# A minibinder against a polyketide cyclase

The target is a polyketide cyclase from Streptosporangiaceae.

Target sequence: MRTSTTIAAPASTIWAALLDIERWPDWTGTVTAAAWLDAGPTRTGRRARLTQPRLGTAEWEITEHDPERSFSWARRSAGVVTVGGHVLSPSPGGGTTLTLSIDHSGPLAGMVRLLTDRLTRRYIDTEARGLKAHCER

Starting binder sequence: DDDDEDEEEELDEMTEKAYQLLIKFADMAEKMAKNKDGSDDKIYKIKELKEKLSALMTKVKAKMAKLEAKNQ

The predicted pose of the binder on its target:
Amino acid sequence: MRTSTTIAAPASTIWAALLDIERWPDWTGTVTAAAWLDAGPTRTGRRARLTQPRLGTAEWEITEHDPERSFSWARRSAGVVTVGGHVLSPSPGGGTTLTLSIDHSGPLAGMVRLLTDRLTRRYIDTEARGLKAHCER
Amino acid sequence: DDDDEDEEEELDEMTEKAYQLLIKFADMAEKMAKNKDGSDDKIYKIKELKEKLSALMTKVKAKMAKLEAKNQ
Repeated sequence: MRTSTTIAAPASTIWAALLDIERWPDWTGTVTAAAWLDAGPTRTGRRARLTQPRLGTAEWEITEHDPERSFSWARRSAGVVTVGGHVLSPSPGGGTTLTLSIDHSGPLAGMVRLLTDRLTRRYIDTEARGLKAHCER
Repeated sequence: DDDDEDEEEELDEMTEKAYQLLIKFADMAEKMAKNKDGSDDKIYKIKELKEKLSALMTKVKAKMAKLEAKNQ
């Protein structure tokens, strides 16, 4: 599942906002609380705790990190791994294209998609719009 | 219009409940397998969760089919 939006801001500005996860509740209602659990710079293995309405609290671990270009993190539950992707790329008309993605894998992935796709589609669309508005201020 | 919004909200509430049951069932099953805990209390709880989840999944799928038919 994916959503994309073009943001009239440099990749560095958007990237700083993405990594400042404690501020995500200020620009999206899809996150009520977020915190890094490990000190230091973002790197593979850094863990975050996120609380989201209707989804509860979960731990996400960085699995891919390319500064100012992309990062992915994974939530691991019994029977399902969920990967959240965040990609910044140059927009042909100027600005930066943000792409957000959610992917499920494992024996329960089909059921998780069935039960959560309506909600997560609304969530990633809201997050993309919120980040755009936040960065274009 | 109001009926459609009520049905979608009801579906969202049902899918939230079903998701929480699914995670609880999966977590309990994993812990039971990892710790080899086969006590009668744990077995009963796992079966109860599975039955509740199965019943709710049937309702969720029926509600989803209903909403799809209205949107055609």

All structures and binding effects described here come from computer modelling, not from measurement.

## Along the binder's first helix

The first step, I23G, is predicted to leave the complex about as stable as the starting design does. Binder I23 only grazes target S77, and glycine gives up that touch, while a few contacts shift elsewhere. The isoleucine seems to contribute little, and the starting design remains the best so far.

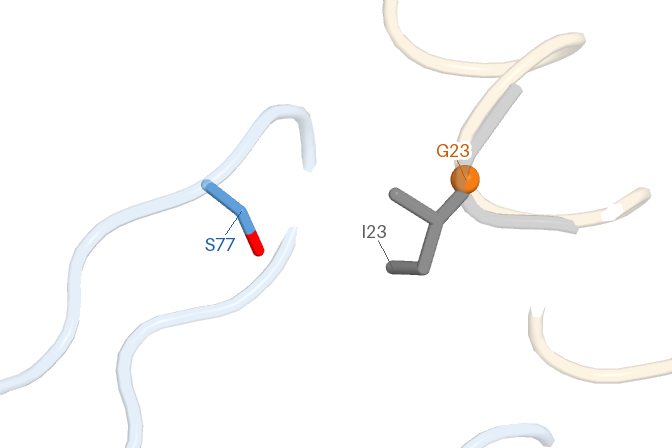
I23G near target S77, with the old side chain in gray, the new one in orange and target residues in blue. These views use one predicted model apiece and draw its polar contacts as dashes; a bond that most other predictions lack is treated as absent in the text.

For T15N, the prediction is that binding stays much the same. Binder T15 rests against target L115, and asparagine does too. Either small polar side chain apparently serves here, and the mutation is not kept.

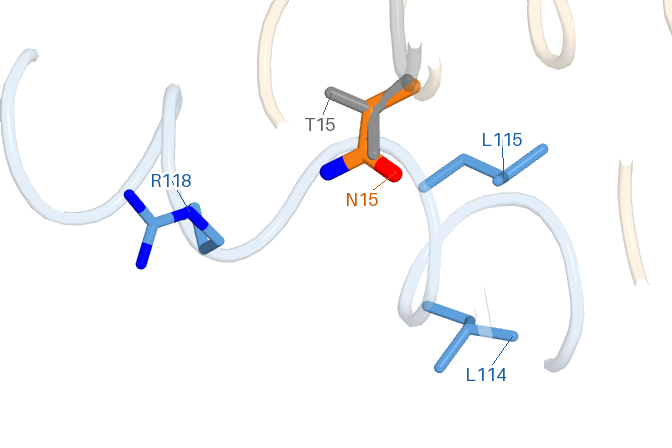
T15N with target L114, L115 and R118.

With E8D in place, predicted binding stays about level. Binder E8 makes only a glancing contact with target R118, whereas the shorter aspartate forms a salt bridge with it. Exposed charge pairs often gain little because water already solvates both partners, which may be the case here. E8 stays.

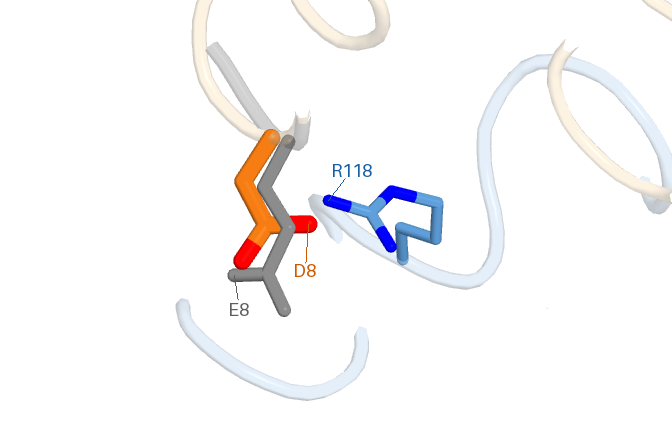
E8D with target R118.

## Target R54 and the hydrophobic patch

Taken together, E8D+D12Y+E13Q+L22Y appear in the model to disfavor binding strongly. Binder D12 loses its salt bridges to target R118 and R122, and the tyrosine instead leans on target R54, L119 and R122. Binder Y22 keeps the leucine's contacts with target L108 and M111, adds V112 and hydrogen-bonds to the backbone of A78. Q13, like E13, only brushes target R54.

Since E8D alone is neutral, suspicion falls on the lost charge at 12 or the bulk at 22, but this step cannot separate them. The set is dropped.

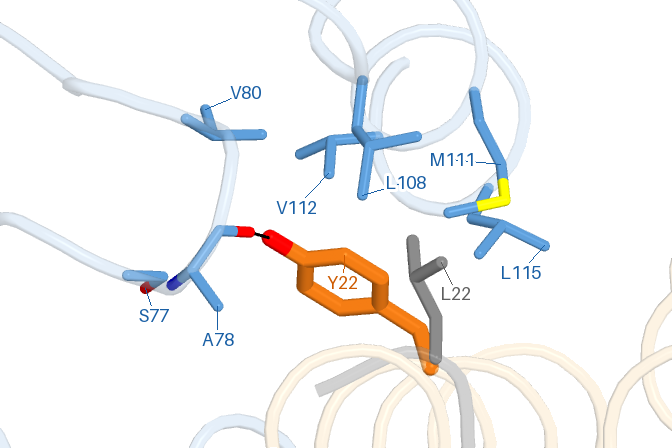
L22Y with target S77, A78, V80, L108, M111, V112 and L115.

Variant E8W+E16N+Y19W+D27G is predicted to have far lower affinity and is discarded. Binder Y19 lies against target L55, L115 and T116 and hydrogen-bonds to R75. Tryptophan trades L115 for V112 and loses the hydrogen bond. Binder N16 still touches target R54 but has no charge for a salt bridge. W8 settles against target R118 as binder L11 loses it, and G27 gives up a faint contact with target A78. The missing polar interactions are plausible causes, though no mutation is isolated.

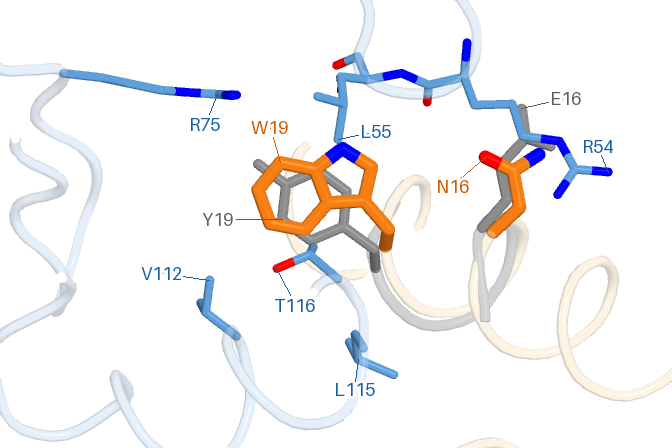
Y19W and E16N with target R54, L55, R75, V112, L115 and T116.

Carrying E16L+E30A+M57V+M64K, the binder is greatly impaired in predicted binding relative to the best design so far. Binder L16 touches target R54 and L55 but forfeits the salt bridge, and A30 leaves target A78. On the binder's second helix, V57 keeps target L115 but no longer reaches M111. K64 swaps methionine's nonpolar contact with target L114 for a hydrogen bond to its backbone, a salt bridge to D117 and contact with R118.

Binder L11 and D12 also lose their hold on target R118. The new interactions apparently do not compensate for the losses, and none of these mutations is kept.

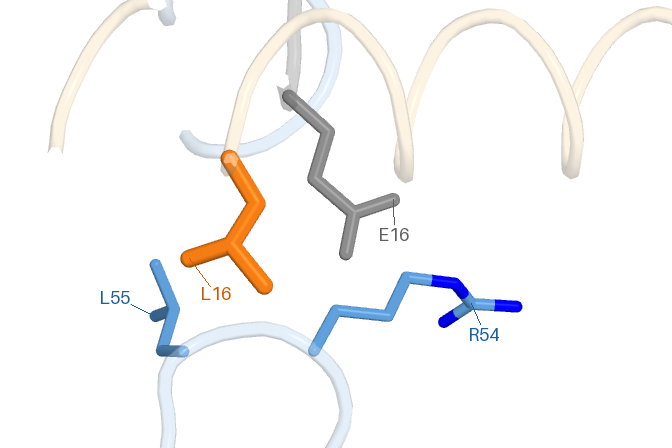
E16L with target R54 and L55.

The computed outcome of E16R is a less stable complex. Arginine still lies alongside target R54, but the glutamate's salt bridge is gone and like charges now face each other. This single mutation suggests that binder position 16 wants an acid, which could also explain part of the losses in the sets containing E16N and E16L. E16 stays.

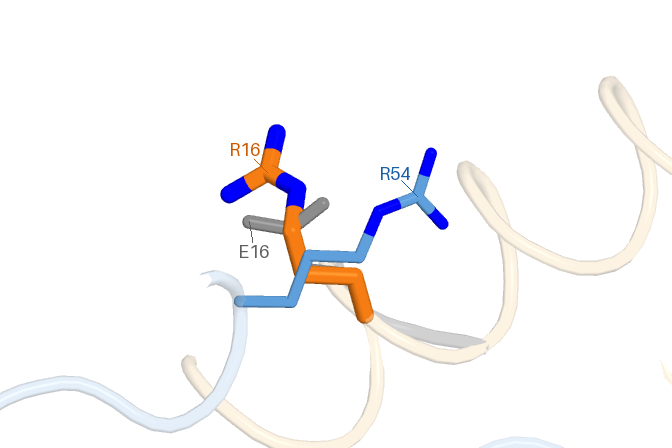
E16R with target R54.

D12A+E13Q+T15F+Y19L is expected to weaken binding severely. The model cannot place this binder on the target with confidence, so there are no new contacts to read. The set removes binder D12's charge, enlarges position 15 beside target L115 and takes away the ring and hydroxyl of binder Y19. Any of these might matter, and the set is rejected.

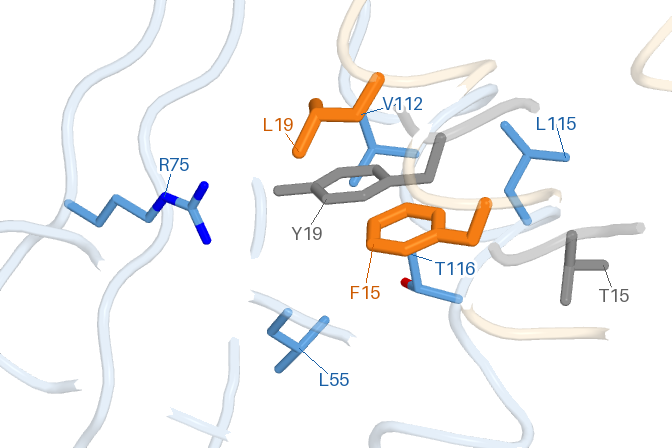
Y19L and T15F with target L55, R75, V112, L115 and T116.

## The rim near target A78

With E30A in place, modelled binding holds roughly steady. Binder E30 sits against target A78, which alanine only skims. That contact seems dispensable, so E30A is unlikely to explain the earlier loss with E16L+E30A+M57V+M64K. It is not carried forward.

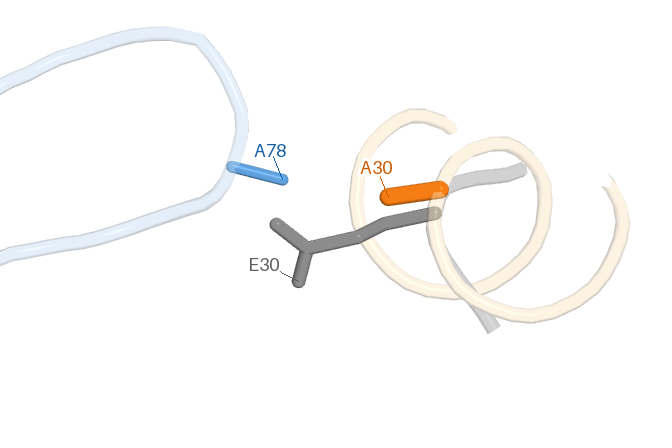
E30A with target A78.

Taken on its own, A26R is predicted to disfavor binding. Binder A26 nestles against target A78. Arginine keeps that contact and also touches and hydrogen-bonds to target S77, but binder L22 loses target L108. The long side chain may disturb the neighboring hydrophobic fit by more than its hydrogen bond repays, so A26 stays.

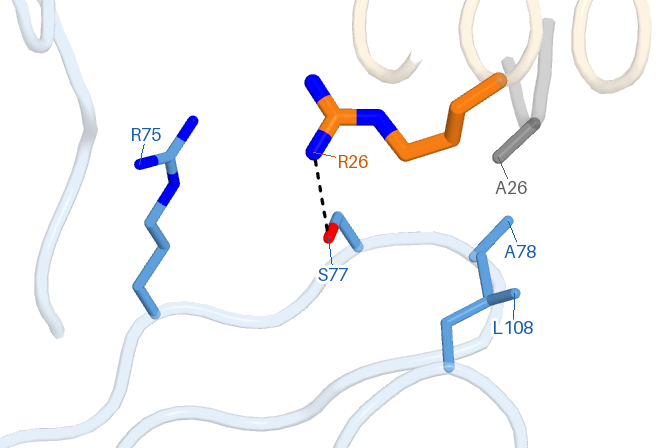
A26R with target R75, S77, A78 and L108.

Variant E30Y comes out as affinity-preserving in the model and is not adopted. Tyrosine meets target A78 much as glutamate does, and binder D12 picks up contact with target R54. With acidic, small and aromatic side chains all faring alike, binder position 30 looks permissive.

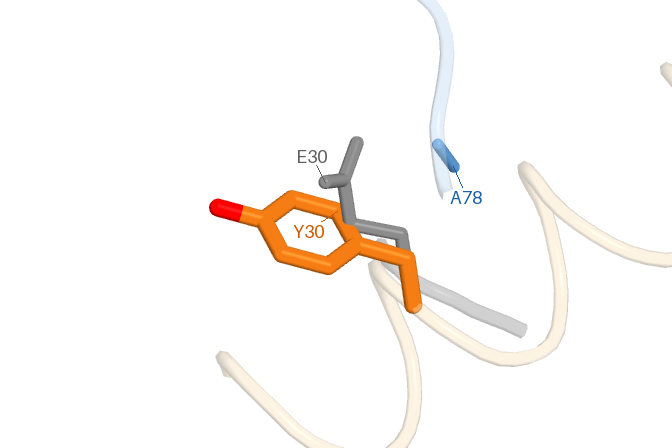
E30Y with target A78.

## From target L55 across to R118

Carrying Q20H, the binder improves in predicted binding over the starting design. Binder Q20 hydrogen-bonds to the backbone of target R54. Histidine preserves that bond and also lays its ring against target L55. The gain probably comes from adding nonpolar contact without sacrificing the polar one. The Q20H variant becomes the best design so far, and later steps build on it.

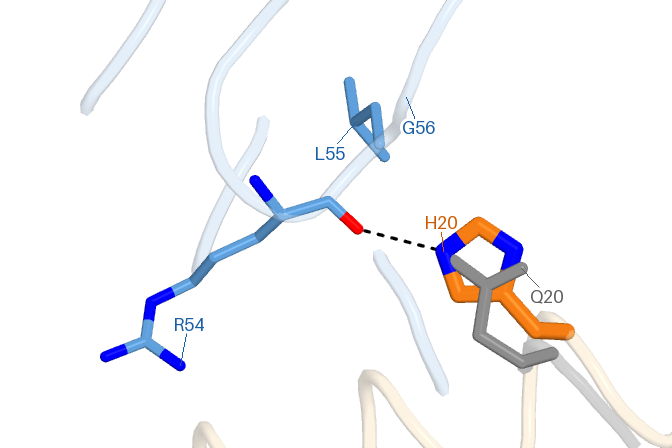
Q20H with target R54, L55 and G56.

The predicted outcome of E13Q+E16A+L22V+M57A is a strongly destabilized complex. Binder Q13 remains marginal, while A16 touches target R54 without a salt bridge. V22 still reaches target L108 and M111, but A57 loses M111 and only grazes L115. Binder T15 and Y19 also lose target L115, and binder M64 loses target L114.

New salt bridges from binder E8 and E9 do not rescue the design. Thinner hydrophobic packing and the missing acid at 16 are both reasonable explanations, and the set is dropped.

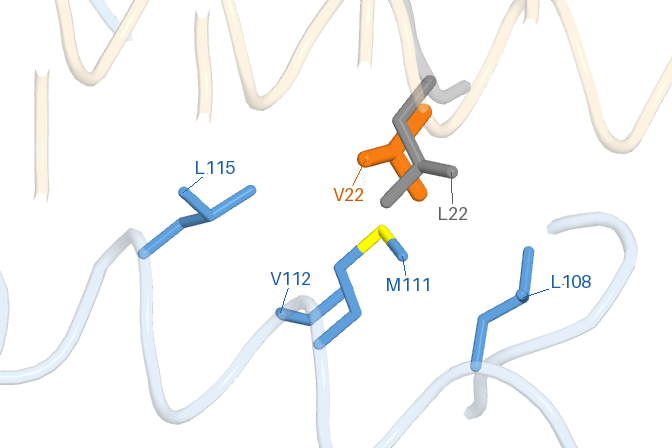
L22V with target L108, M111, V112 and L115.

L11S is expected to weaken binding greatly. Binder L11 lies against target R118, whereas serine makes no lasting contact with the target. Arginine has a hydrocarbon stretch beneath its charged tip, and leucine may cover it and steady it for pairing with binder D12. Serine also favors helices less. The contacts alone do not explain so large an effect, but L11 stays.

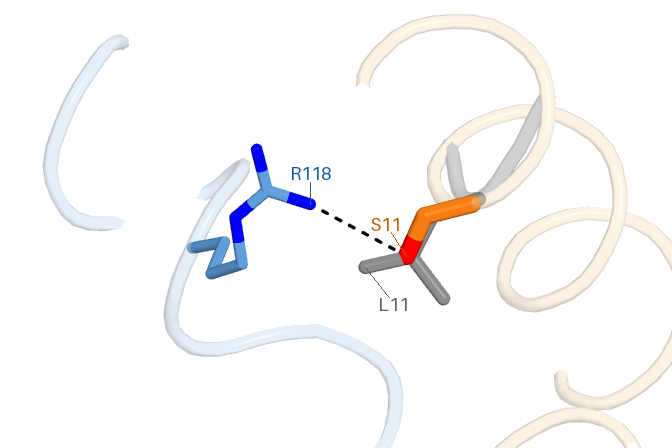
L11S with target R118.

With K31A in place, computed binding is about the same. Neither lysine nor alanine at binder position 31 holds a contact with the target. A salt bridge appears between binder E9 and target R54 with no evident benefit, and the mutation is not kept.

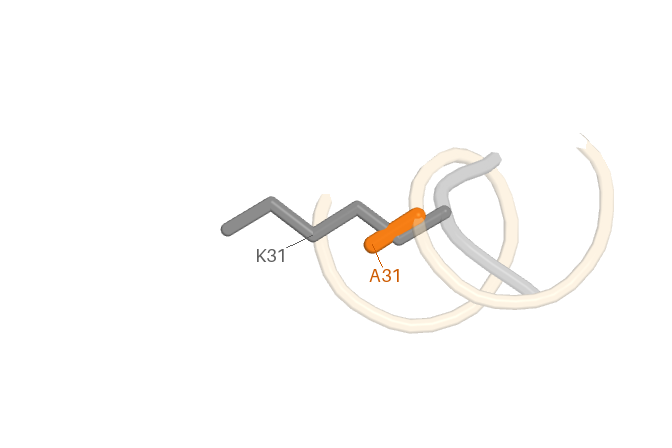
K31A, with no target residue close enough to be drawn.

Taken as a set, D6R+T15Q+K42T+A69E is predicted to favor binding over the Q20H design, and it is kept. Binder positions 6, 42 and 69 have no stable target contact before or after. Q15 retains the threonine's contact with target L115 and adds hydrogen bonds to target R118 and the backbone of L114. Elsewhere, binder E8 pairs with target R118, binder Y19 gains contact with target L55, and binder L22 reaches target L115.

Glutamine's extra reach could explain why it makes bonds that the earlier asparagine does not. T15Q is never tested alone, however, so the remote mutations may contribute through charge or helix stability.

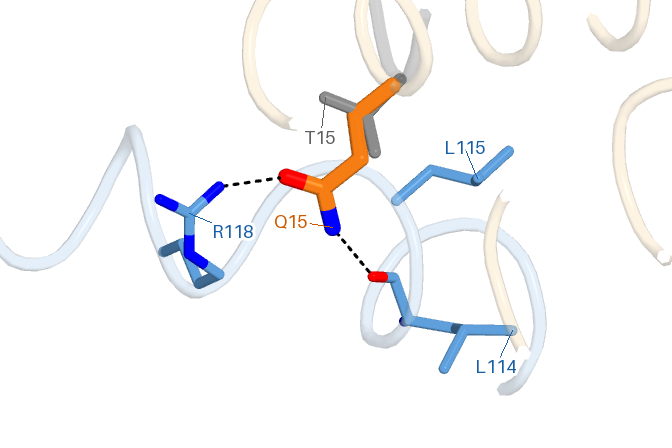
T15Q with target L114, L115 and R118.

## The interface as a whole

The best design overall carries D6R+T15Q+Q20H+K42T+A69E. It is predicted to bind better than the starting design, with a confidently modelled interface.

Final binder sequence: DDDDEREEEELDEMQEKAYHLLIKFADMAEKMAKNKDGSDDTIYKIKELKEKLSALMTKVKAKMAKLEEKNQ

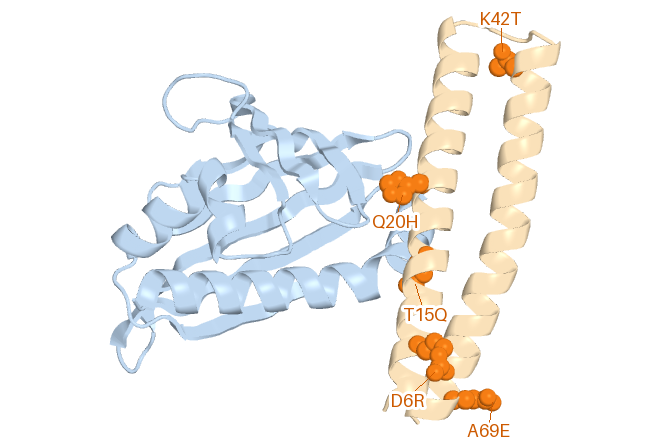
The whole final complex, with the target in pale blue, the binder in pale orange and side chains that differ from the start as orange spheres.

The predictions favor a binder that covers the target's hydrophobic patch of L108, M111, L114 and L115 while engaging the arginines nearby. Binder A18, Y19, L22, M57, K61 and M64 supply that cover, with Y19 also hydrogen-bonding to target R75. Keeping Y19, L22, M57 and M64 is prudent, although the evidence against replacing them comes only from combined mutations.

Single mutations give the clearest preferences: leucine at binder position 11 against target R118, an acid at 16 facing target R54, histidine at 20 for the target's R54 backbone and L55, and a small residue at 26 beside target A78. With less certainty, the predictions favor aspartate at 12 for target R118 and R122, and glutamine at 15 for target L114, L115 and R118.

Binder positions 23, 30 and 31 tolerate the substitutions tried, and position 8 accepts either acid. The changes to avoid are a small polar residue at 11, a positive charge at 16 and a long side chain like arginine at 26. An extra salt bridge or hydrogen bond does not by itself promise better predicted binding, especially when it comes at the cost of existing hydrophobic contacts.